The target was an N-acetyltransferase from Pseudomonadota. Its binding site combined helices, strands and loops, with aromatic and aliphatic side chains lying among charged ones. The binder was a 93-residue minibinder that faced this surface with two helices.

Target sequence: MFPAMGNVLDHTLFTARLRIEPVTPALAQAARAGQAAFADVLGAEAPAEWCASSLQLLARSIPEAWGKAAPTRAVAIHRGEGAVVGDVRFEPSLRGAREFEIGYSIARSRRRQGYAVEAAGAVIDWLFEDGGADSILAGCDSRNVASVRALLRLGFWLDSTPGKTFWWVLTPELRTSTRA

Starting binder: NLEEVRRFAERNYELFIKELSYILPEQVEEVERLAASGKGNSKEISEAFEELEDFKELLKAHKRRYIRFEERERRRSSRRSRRRDRDFDFDDD

Structure prediction before any mutation:
């Protein structure tokens, strides 16, 4: 795993509806202790439907780094409701220090409200502006139409199709053309 | 590095044709199957058709982005090549 050349995400990102909180060591430790402890440290409701599939992943998300925590996940929280809607993963790629792989998970009851695009978009923009990314990869099953739609909205271009997996790529230039 | 950009764009267009444009017919078949099955309620079926229209527009928008990207890169390459041989004031683009 190549170390990132940019800054560590150590602050809240904000969007129109969301606050996006990096999974710090303290938050990961709270996740290991369980749903209630996690919600207390996060300062938001953590719905059971999201926790069932995601909490364990957050609990294991602290990167092993030179005495320094560098979050590779963030939790997306609806600011008006005070409740988690999902999470975003952003891990350095094995191919180089300036490339990240992104993923996301939206709670089933929260889907189809644009949260994936909103949350992942904020993390993507931070990665390009401050996080040291030159490019971002995403993978999805070719039959995952919801992900295909979200990745198209984010500006990703389809890069390869090994087996039943679509691999997508995004650069600052591609991202800018989507938003302009 | 222009050659790398052109190969990337060509690959993306080929993949768009091969993979992304075939997803829509498969989705139409699924919605039609839901409607024919009698298992979906009218709201569920209506929402499925609305999602199909939205997806269609996304694919059209993606195709337009590819076309605009290719056009921009072609014009940049042509201007550099022509400027050395036949640079007339009026067409200094």
């Amino acid at each position: 795993m190549f170390p990132a050349m940019g800054n560590v995400l150590d602050h809240t990102l904000f969007t129109a509806r969301l606050r996006i909180e990096p999974v710090t060591p303290a938050l990961a430790q709270a996740a290991r202790a369980g749903q209630a402890a996690f919600a207390d440290v996060l300062g938001a409701e953590a719905p059971a439907e999201w926790c069932a599939s995601s909490l364990q992943l957050l609990a294991r998300s602290i990167p092993e780094a030179w005495g320094k925590a560098a979050p590779t996940r963030a939790v997306a929280i609806h600011r008006g409701e005070g409740a988690v809607v999902g999470d975003v993963r952003f891990e350095p790629s094995l191919r180089g220090a300036r490339e990240f792989e992104i993923g996301y998970s939206i709670a089933r009851s929260r889907r189809r409200q644009g949260y994936a695009v909103e949350a992942a978009g904020a993390v993507i923009d931070w990665l390009f502006e401050d996080g040291g990314a030159d490019s971002i990869l995403a993978g999805c099953d070719s039959r995952n139409v919801a992900s295909v739609r979200a990745l198209l909205r984010l500006g990703f271009w389809l890069d390869s199709t090994p087996g039943k997996t679509f691999w997508w790529v995004l650069t600052p230039e591609l991202r800018t053309s989507t938003r302009a | 590095n222009l050659e790398e950009v052109r190969r990337f764009a060509e690959r993306n267009y080929e993949l768009f044709i091969k993979e992304l444009s075939y997803i829509l017919p498969e989705q139409v078949e699924e919605v039609e199957r839901l409607a024919a099955s009698g298992k979906g309620n009218s709201k569920e079926i209506s929402e499925a058709f609305e999602e199909l229209e939205d997806f269609k527009e996304l694919l059209k928008a993606h195709k337009r982005r590819y076309i605009r990207f290719e056009e921009r890169e072609r014009r940049r390459s042509s201007r550099r090549s022509r400027r050395r041989d036949r640079d007339f004031d009026f067409d200094d683009d």

All structures and binding outcomes here were computed, and none was checked by experiment. Each design was compared with the parent sequence, the best found up to that point. Residues numbered above 100 belong to the target, and all others to the binder.

## Design 1: Glu19Ser

Glu19, in the first helix, lay against Leu158, Thr161 and Phe166. The predicted effect of Glu19Ser on binding was detrimental. No reliable pose emerged, perhaps because serine was too short to span those residues.

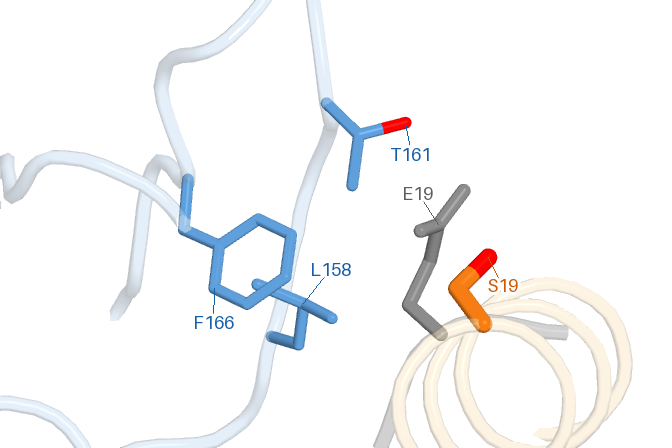
Glu19Ser overlaid on the parent pose near Leu158, Thr161 and Phe166, with the old side chain gray, the new one orange and target residues blue. In every panel, a dashed line is a polar contact in that particular model; the description keeps to bonds found in a majority of the models.

## Design 2: Asp54Tyr + Leu58Gln

In the second helix, Asp54 formed salt bridges with Arg149 and Arg153, while Leu58 packed against both. In modelled binding, the variant was severely impaired. It could not be placed with confidence. Losing the charge pairing, the nonpolar packing or both may have been responsible.

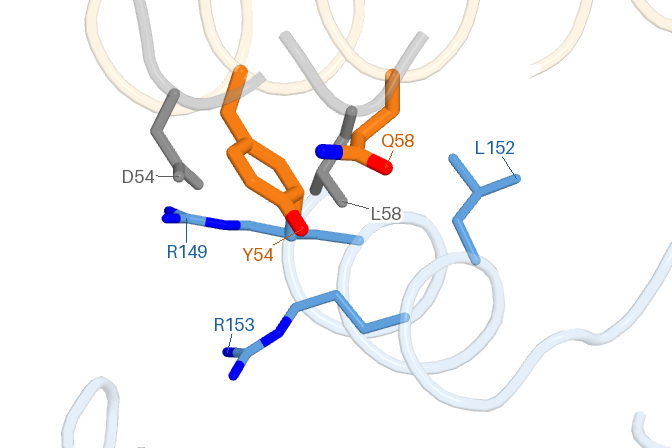
Asp54Tyr + Leu58Gln beside Arg149, Leu152 and Arg153.

## Design 3: Asn12Arg + Tyr13Phe

In the first helix, Asn12 touched Trp157 and hydrogen-bonded to the Leu158 backbone, whereas Tyr13 had no lasting contact. Predicted engagement of the target intensified, and the pair was carried forward. Arg12 lay along Trp157, Leu158 and Asp159, taking over the Asp159 salt bridge from Arg11, while Phe13 remained unengaged. Arginine's long stem and charged tip plausibly suited this strand, although neither replacement was tested alone.

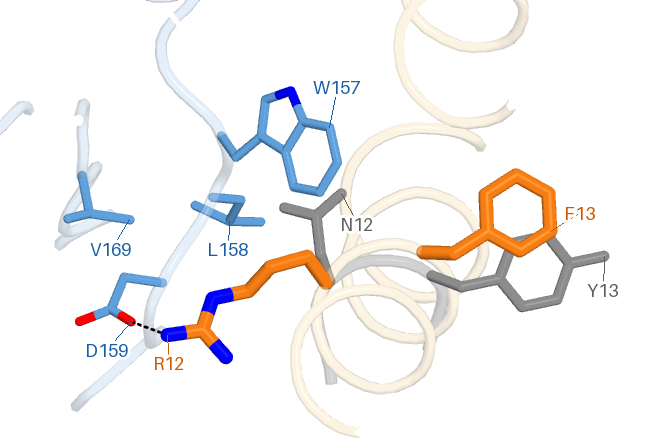
Asn12Arg + Tyr13Phe with Trp157, Leu158, Asp159 and Val169.

## Design 4: Gln27Asn

Gln27, in the first helix, rested on Val145. Gln27Asn looked like a large step backward in the prediction. No dependable pose was found. The shorter amide may have fallen short of Val145, though so small a contact hardly explained the size of the loss.

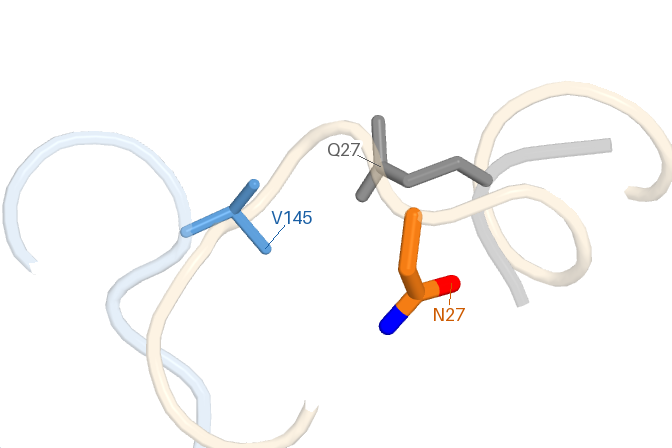
Gln27Asn overlaid on the parent pose beside Val145.

## Design 5: Leu58Ile + Arg72Tyr

Leu58 covered Arg149, Leu152 and Arg153, while Arg72, farther along the second helix, had no stable partner. The computed effect on binding was strongly detrimental. The binder's placement became uncertain. Both replacements tried at position 58 accompanied large losses, hinting at a need for leucine's shape, but each came with a second change.

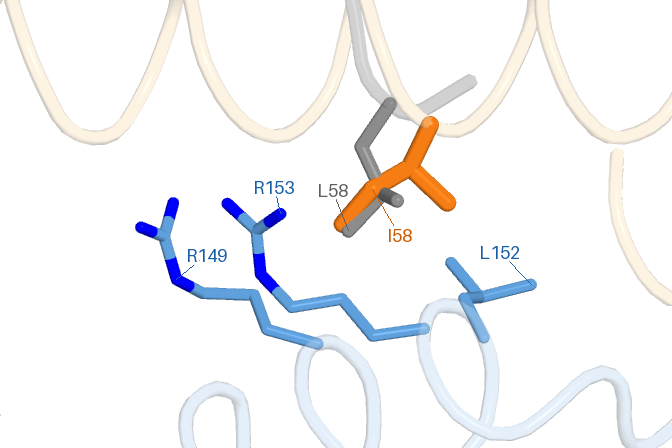
Leu58Ile overlaid on the parent pose near Arg149, Leu152 and Arg153.

## Design 6: Val5Leu + Ala35Lys

Neither Val5 nor Ala35, both in the first helix, touched the target consistently. Predicted binding was impaired. The new side chains also stayed clear. Elsewhere, Glu26 gained a salt bridge with Arg143 and Arg12 lost its packing on Asp159, an exchange that offered no clear explanation.

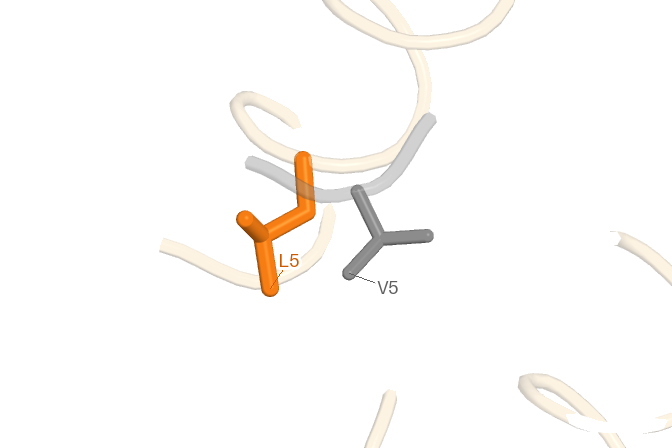
Val5Leu, with the parent binder overlaid on the new pose and no target residue close enough to draw.

## Design 7: Arg65Ile + Phe69Leu

In the second helix, Arg65 lay against Gly155 and Thr178, and Phe69 against Trp157, Glu173 and Leu174. Modelled engagement waned sharply. No trustworthy pose remained. Shrinking two side chains a helical turn apart may have left this end of the interface underfilled.

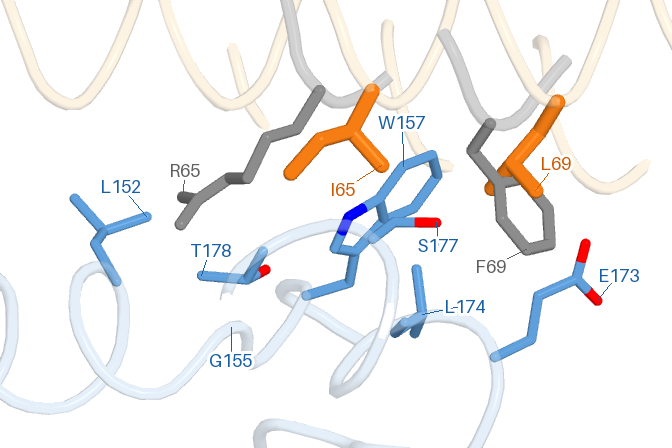
Arg65Ile + Phe69Leu among Gly155, Trp157, Glu173, Leu174 and Thr178.

## Design 8: Ala61Met + Ile67Ala

Ala61 and Ile67, in the second helix, made no persistent contact. The variant looked like an improvement in the model and became the parent sequence.

Met61 reached Arg149, Leu152 and Arg153, while Ala67 stayed unengaged. The pose shifted, bringing Phe16 onto Val148, Leu158 and Phe166, and breaking the contacts of Glu19 with Leu158, Gln27 with Val145, and Glu51 with Arg112. Flexible, nonpolar methionine probably filled space that alanine left open, but the gain belonged to the pair.

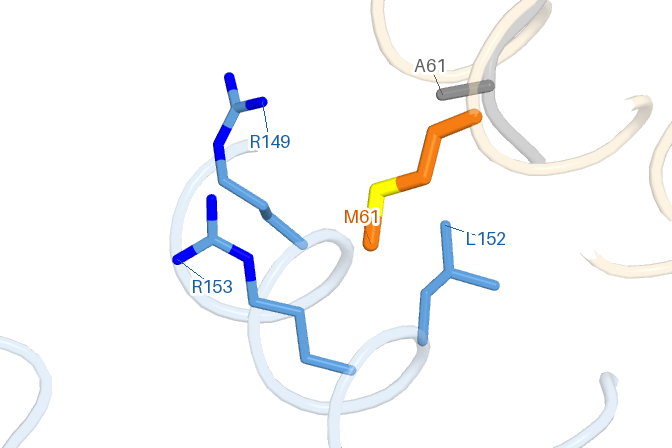
Ala61Met near Arg149, Leu152 and Arg153, with the parent binder overlaid on the new pose.

## Design 9: Ala9Ser + Glu51Leu

Ala9, in the first helix, sat against Trp157, and Glu51, in the second, grazed Arg143. The expected effect on binding was detrimental. Ser9 scarcely met Trp157, Leu51 only brushed Val145, and Phe8 lost Val169. A hydroxyl may have suited the tryptophan ring less well than a plain methyl, though Glu51Leu could also have contributed.

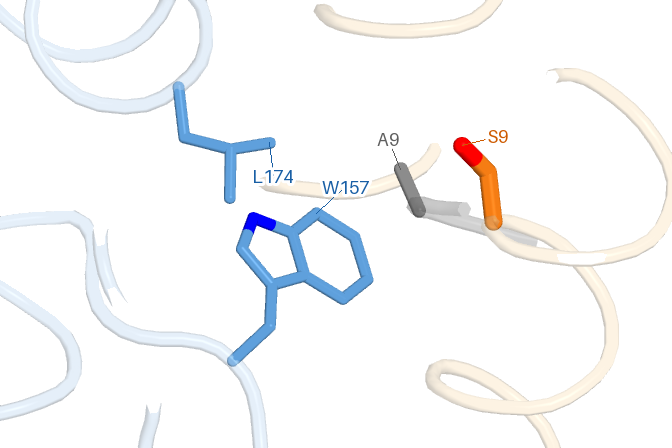
Ala9Ser beside Trp157 and Leu174.

## Design 10: Glu26Asp

Glu26, in the first helix, formed a salt bridge with Arg143. In computed binding, the variant was greatly impaired. Asp26 kept the bridge, but Phe16 lost Phe166, even as His62 gained packing on Leu152 and Arg65 a hydrogen bond to the Gly155 backbone. Holding the same charge pair with a shorter side chain may have pulled the helix out of position.

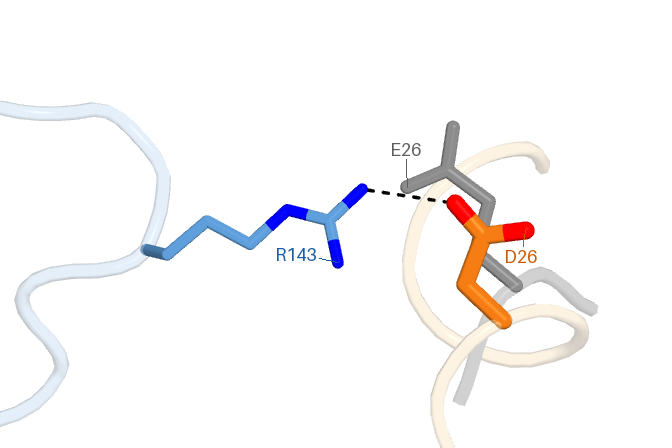
Glu26Asp beside Arg143.

## Design 11: Phe69Leu

In the shifted pose, Phe69 rested on Ser177. Predicted engagement intensified with Phe69Leu, which was retained. Leu69 touched both Ser177 and Thr178, Phe13 settled onto Trp157, and Arg72 left Ala180. Leucine apparently fitted these small residues better than a rigid ring did. Its earlier pairing with Arg65Ile had come in a different pose, so this result cast suspicion on that partner without settling the matter.

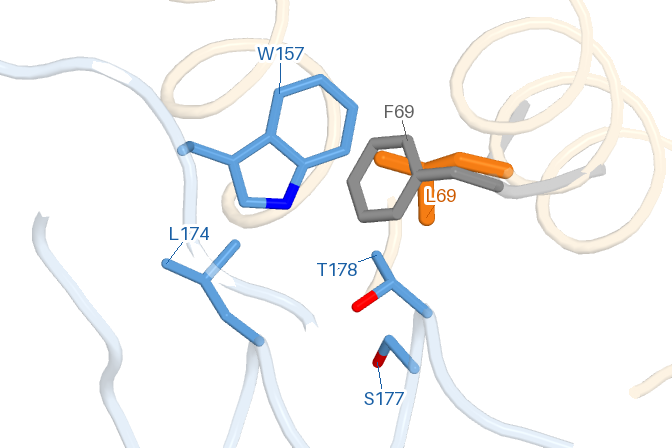
Phe69Leu with Trp157, Leu174, Ser177 and Thr178.

## Design 12: Val5Leu + Arg72Asn

Val5 now contacted Glu173 and Leu174, while Arg72 packed against Ser177 and hydrogen-bonded to its backbone. The prediction made this variant a large step backward. Leu5 kept only Leu174, and Asn72 merely skimmed Ser177 and Ala180. Phe13, Leu15 and Phe16 also lost packing. Asparagine probably lacked the reach to maintain the hydrogen bond.

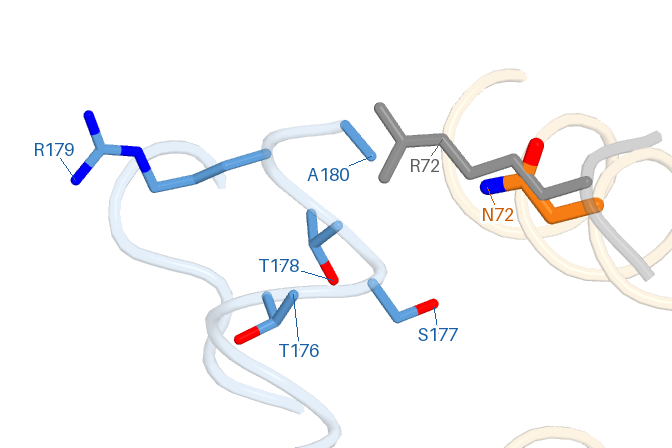
Arg72Asn near Ser177, Thr178 and Ala180.

## Design 13: Phe8Tyr + Tyr66Leu

Phe8, in the first helix, covered Val169 and Leu174, and Tyr66, in the second, lay on Trp157. The modelled effect on binding was detrimental. Tyr8 lost Val169, Leu66 hardly reached Trp157, and Arg12 traded its Asp159 salt bridge for a backbone hydrogen bond. Adding a hydroxyl to a nonpolar patch or removing an aromatic partner from the tryptophan could each have been costly.

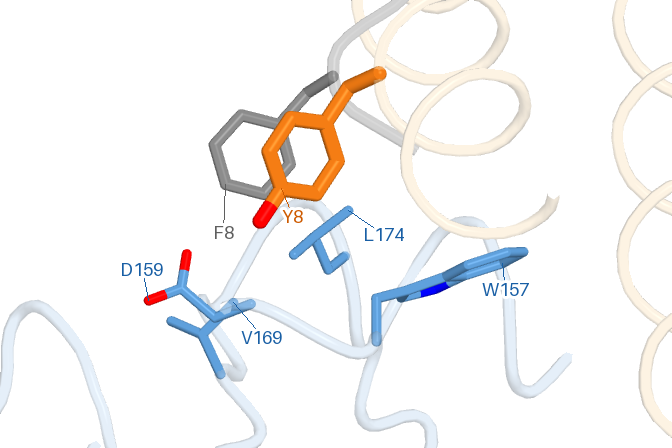
Phe8Tyr with Trp157, Asp159, Val169 and Leu174.

## Design 14: Glu3Lys + Val5Leu

Glu3, near the binder's amino terminus, had no steady partner, while Val5 touched Glu173 and Leu174. Predicted binding was essentially unchanged, and the parent sequence stayed. Lys3 was unengaged, and Leu5 kept both contacts. Phe13, Leu15 and Phe16 lost the same packing as in design 12, pointing to Arg72Asn as the likelier cause of that design's decline.

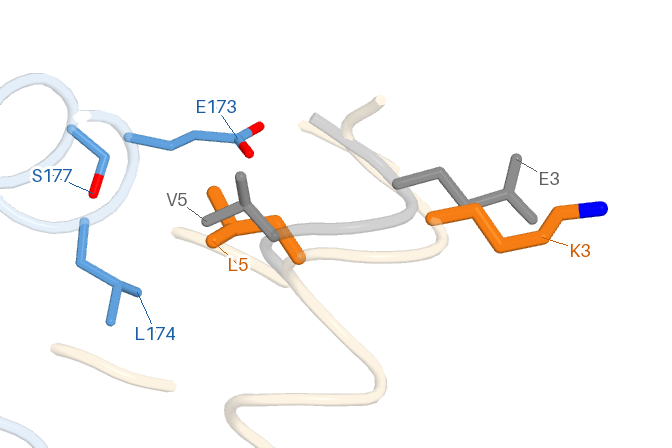
Glu3Lys + Val5Leu with Glu173, Leu174 and Ser177.

## Design 15: Asn41Ser

Asn41, in the loop between the helices, made no regular contact with the target. Computed engagement persisted about unchanged, and the replacement was not kept. Ser41 was likewise free, consistent with a position outside the interface.

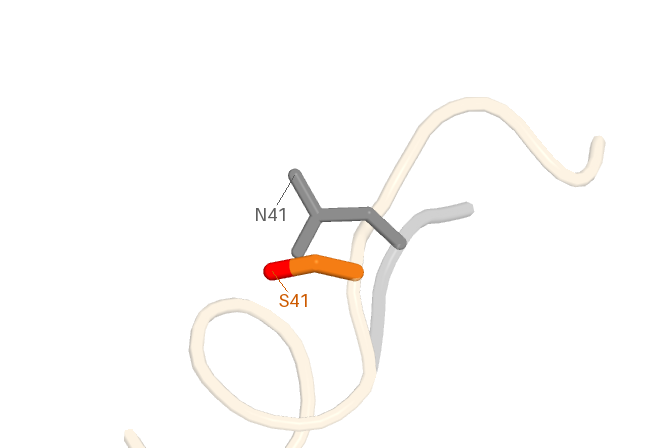
Asn41Ser, with no target residue near enough to draw.

## Design 16: Val5Ala + Leu69Tyr

Val5 packed against Glu173 and Leu174, and Leu69 against Ser177 and Thr178. The variant looked like a major step backward in the model. Ala5 lost its contacts and Tyr69 only grazed Trp157. Phe8 and Ala9 also came away, although Ile23 gained Phe166. Too little bulk at position 5, too much at 69, or both probably unseated this end of the binder.

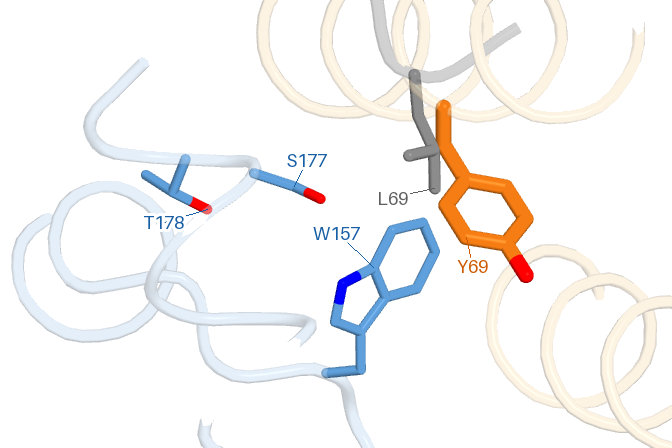
Leu69Tyr with Trp157, Ser177 and Thr178.

## Design 17: Glu19Arg + Asp93Ser

Glu19 hydrogen-bonded to Thr161 and packed against it and Phe166, while the terminal Asp93 had no lasting contact. The predicted effect on binding was strongly detrimental. Arg19 kept the packing but hydrogen-bonded to the Gly163 backbone instead, Ser93 stayed free, and Val5 lost Glu173. Taken with Glu19Ser, this suggested that the site favored glutamate's intermediate length and hydrogen-bond acceptors, although Asp93Ser was not tested separately.

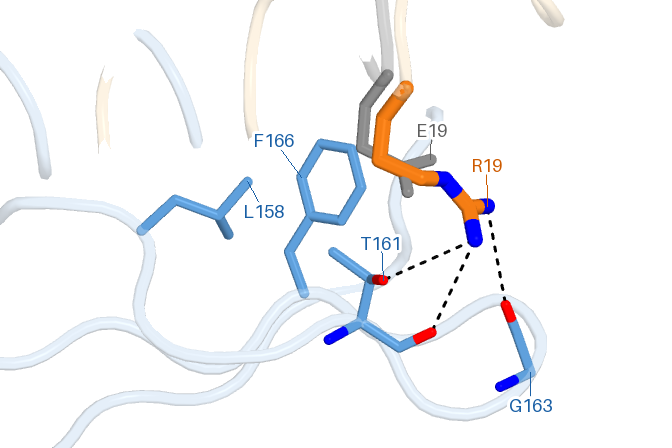
Glu19Arg near Leu158, Thr161, Gly163 and Phe166.

## What the predictions favored

The best overall was design 11, carrying Asn12Arg + Tyr13Phe + Ala61Met + Ile67Ala + Phe69Leu. It had a confidently modelled interface and was predicted to bind far better than the starting binder.

Final binder: NLEEVRRFAERRFELFIKELSYILPEQVEEVERLAASGKGNSKEISEAFEELEDFKELLKMHKRRYARLEERERRRSSRRSRRRDRDFDFDDD

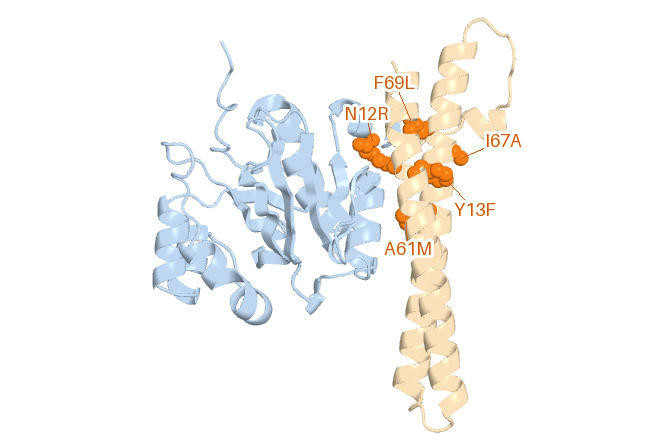
The final complex, with the target pale blue, the binder pale orange and the side chains that differ from the start as orange spheres.

The predictions favored broad nonpolar packing. The target's Trp157 gathered Ala9, Arg12, Phe13, His62, Arg65 and Tyr66, while Phe16 covered Val148, Leu152, Leu158, Phe166 and Trp168. Val5 and Phe8 met Leu174, and Leu58 and Met61 lay along the helix bearing Arg149. Position 69 did best with leucine, and position 5 appeared to accept valine or leucine.

Around this core, the models favored polar side chains of matching charge and reach: Arg12 for Asp159, Glu19 for Thr161, Glu26 for Arg143, Asp54 for Arg149, and Arg72 for the Ser177 backbone. The clearest thing to avoid was shortening a polar contact residue, as at positions 19, 26 and 27 in their respective parents, even when the chemical group was preserved. Paired replacements also argued, less firmly, against hydroxyls at positions 8 and 9, smaller side chains at 65, 66 and 72, and a return to an aromatic ring at 69.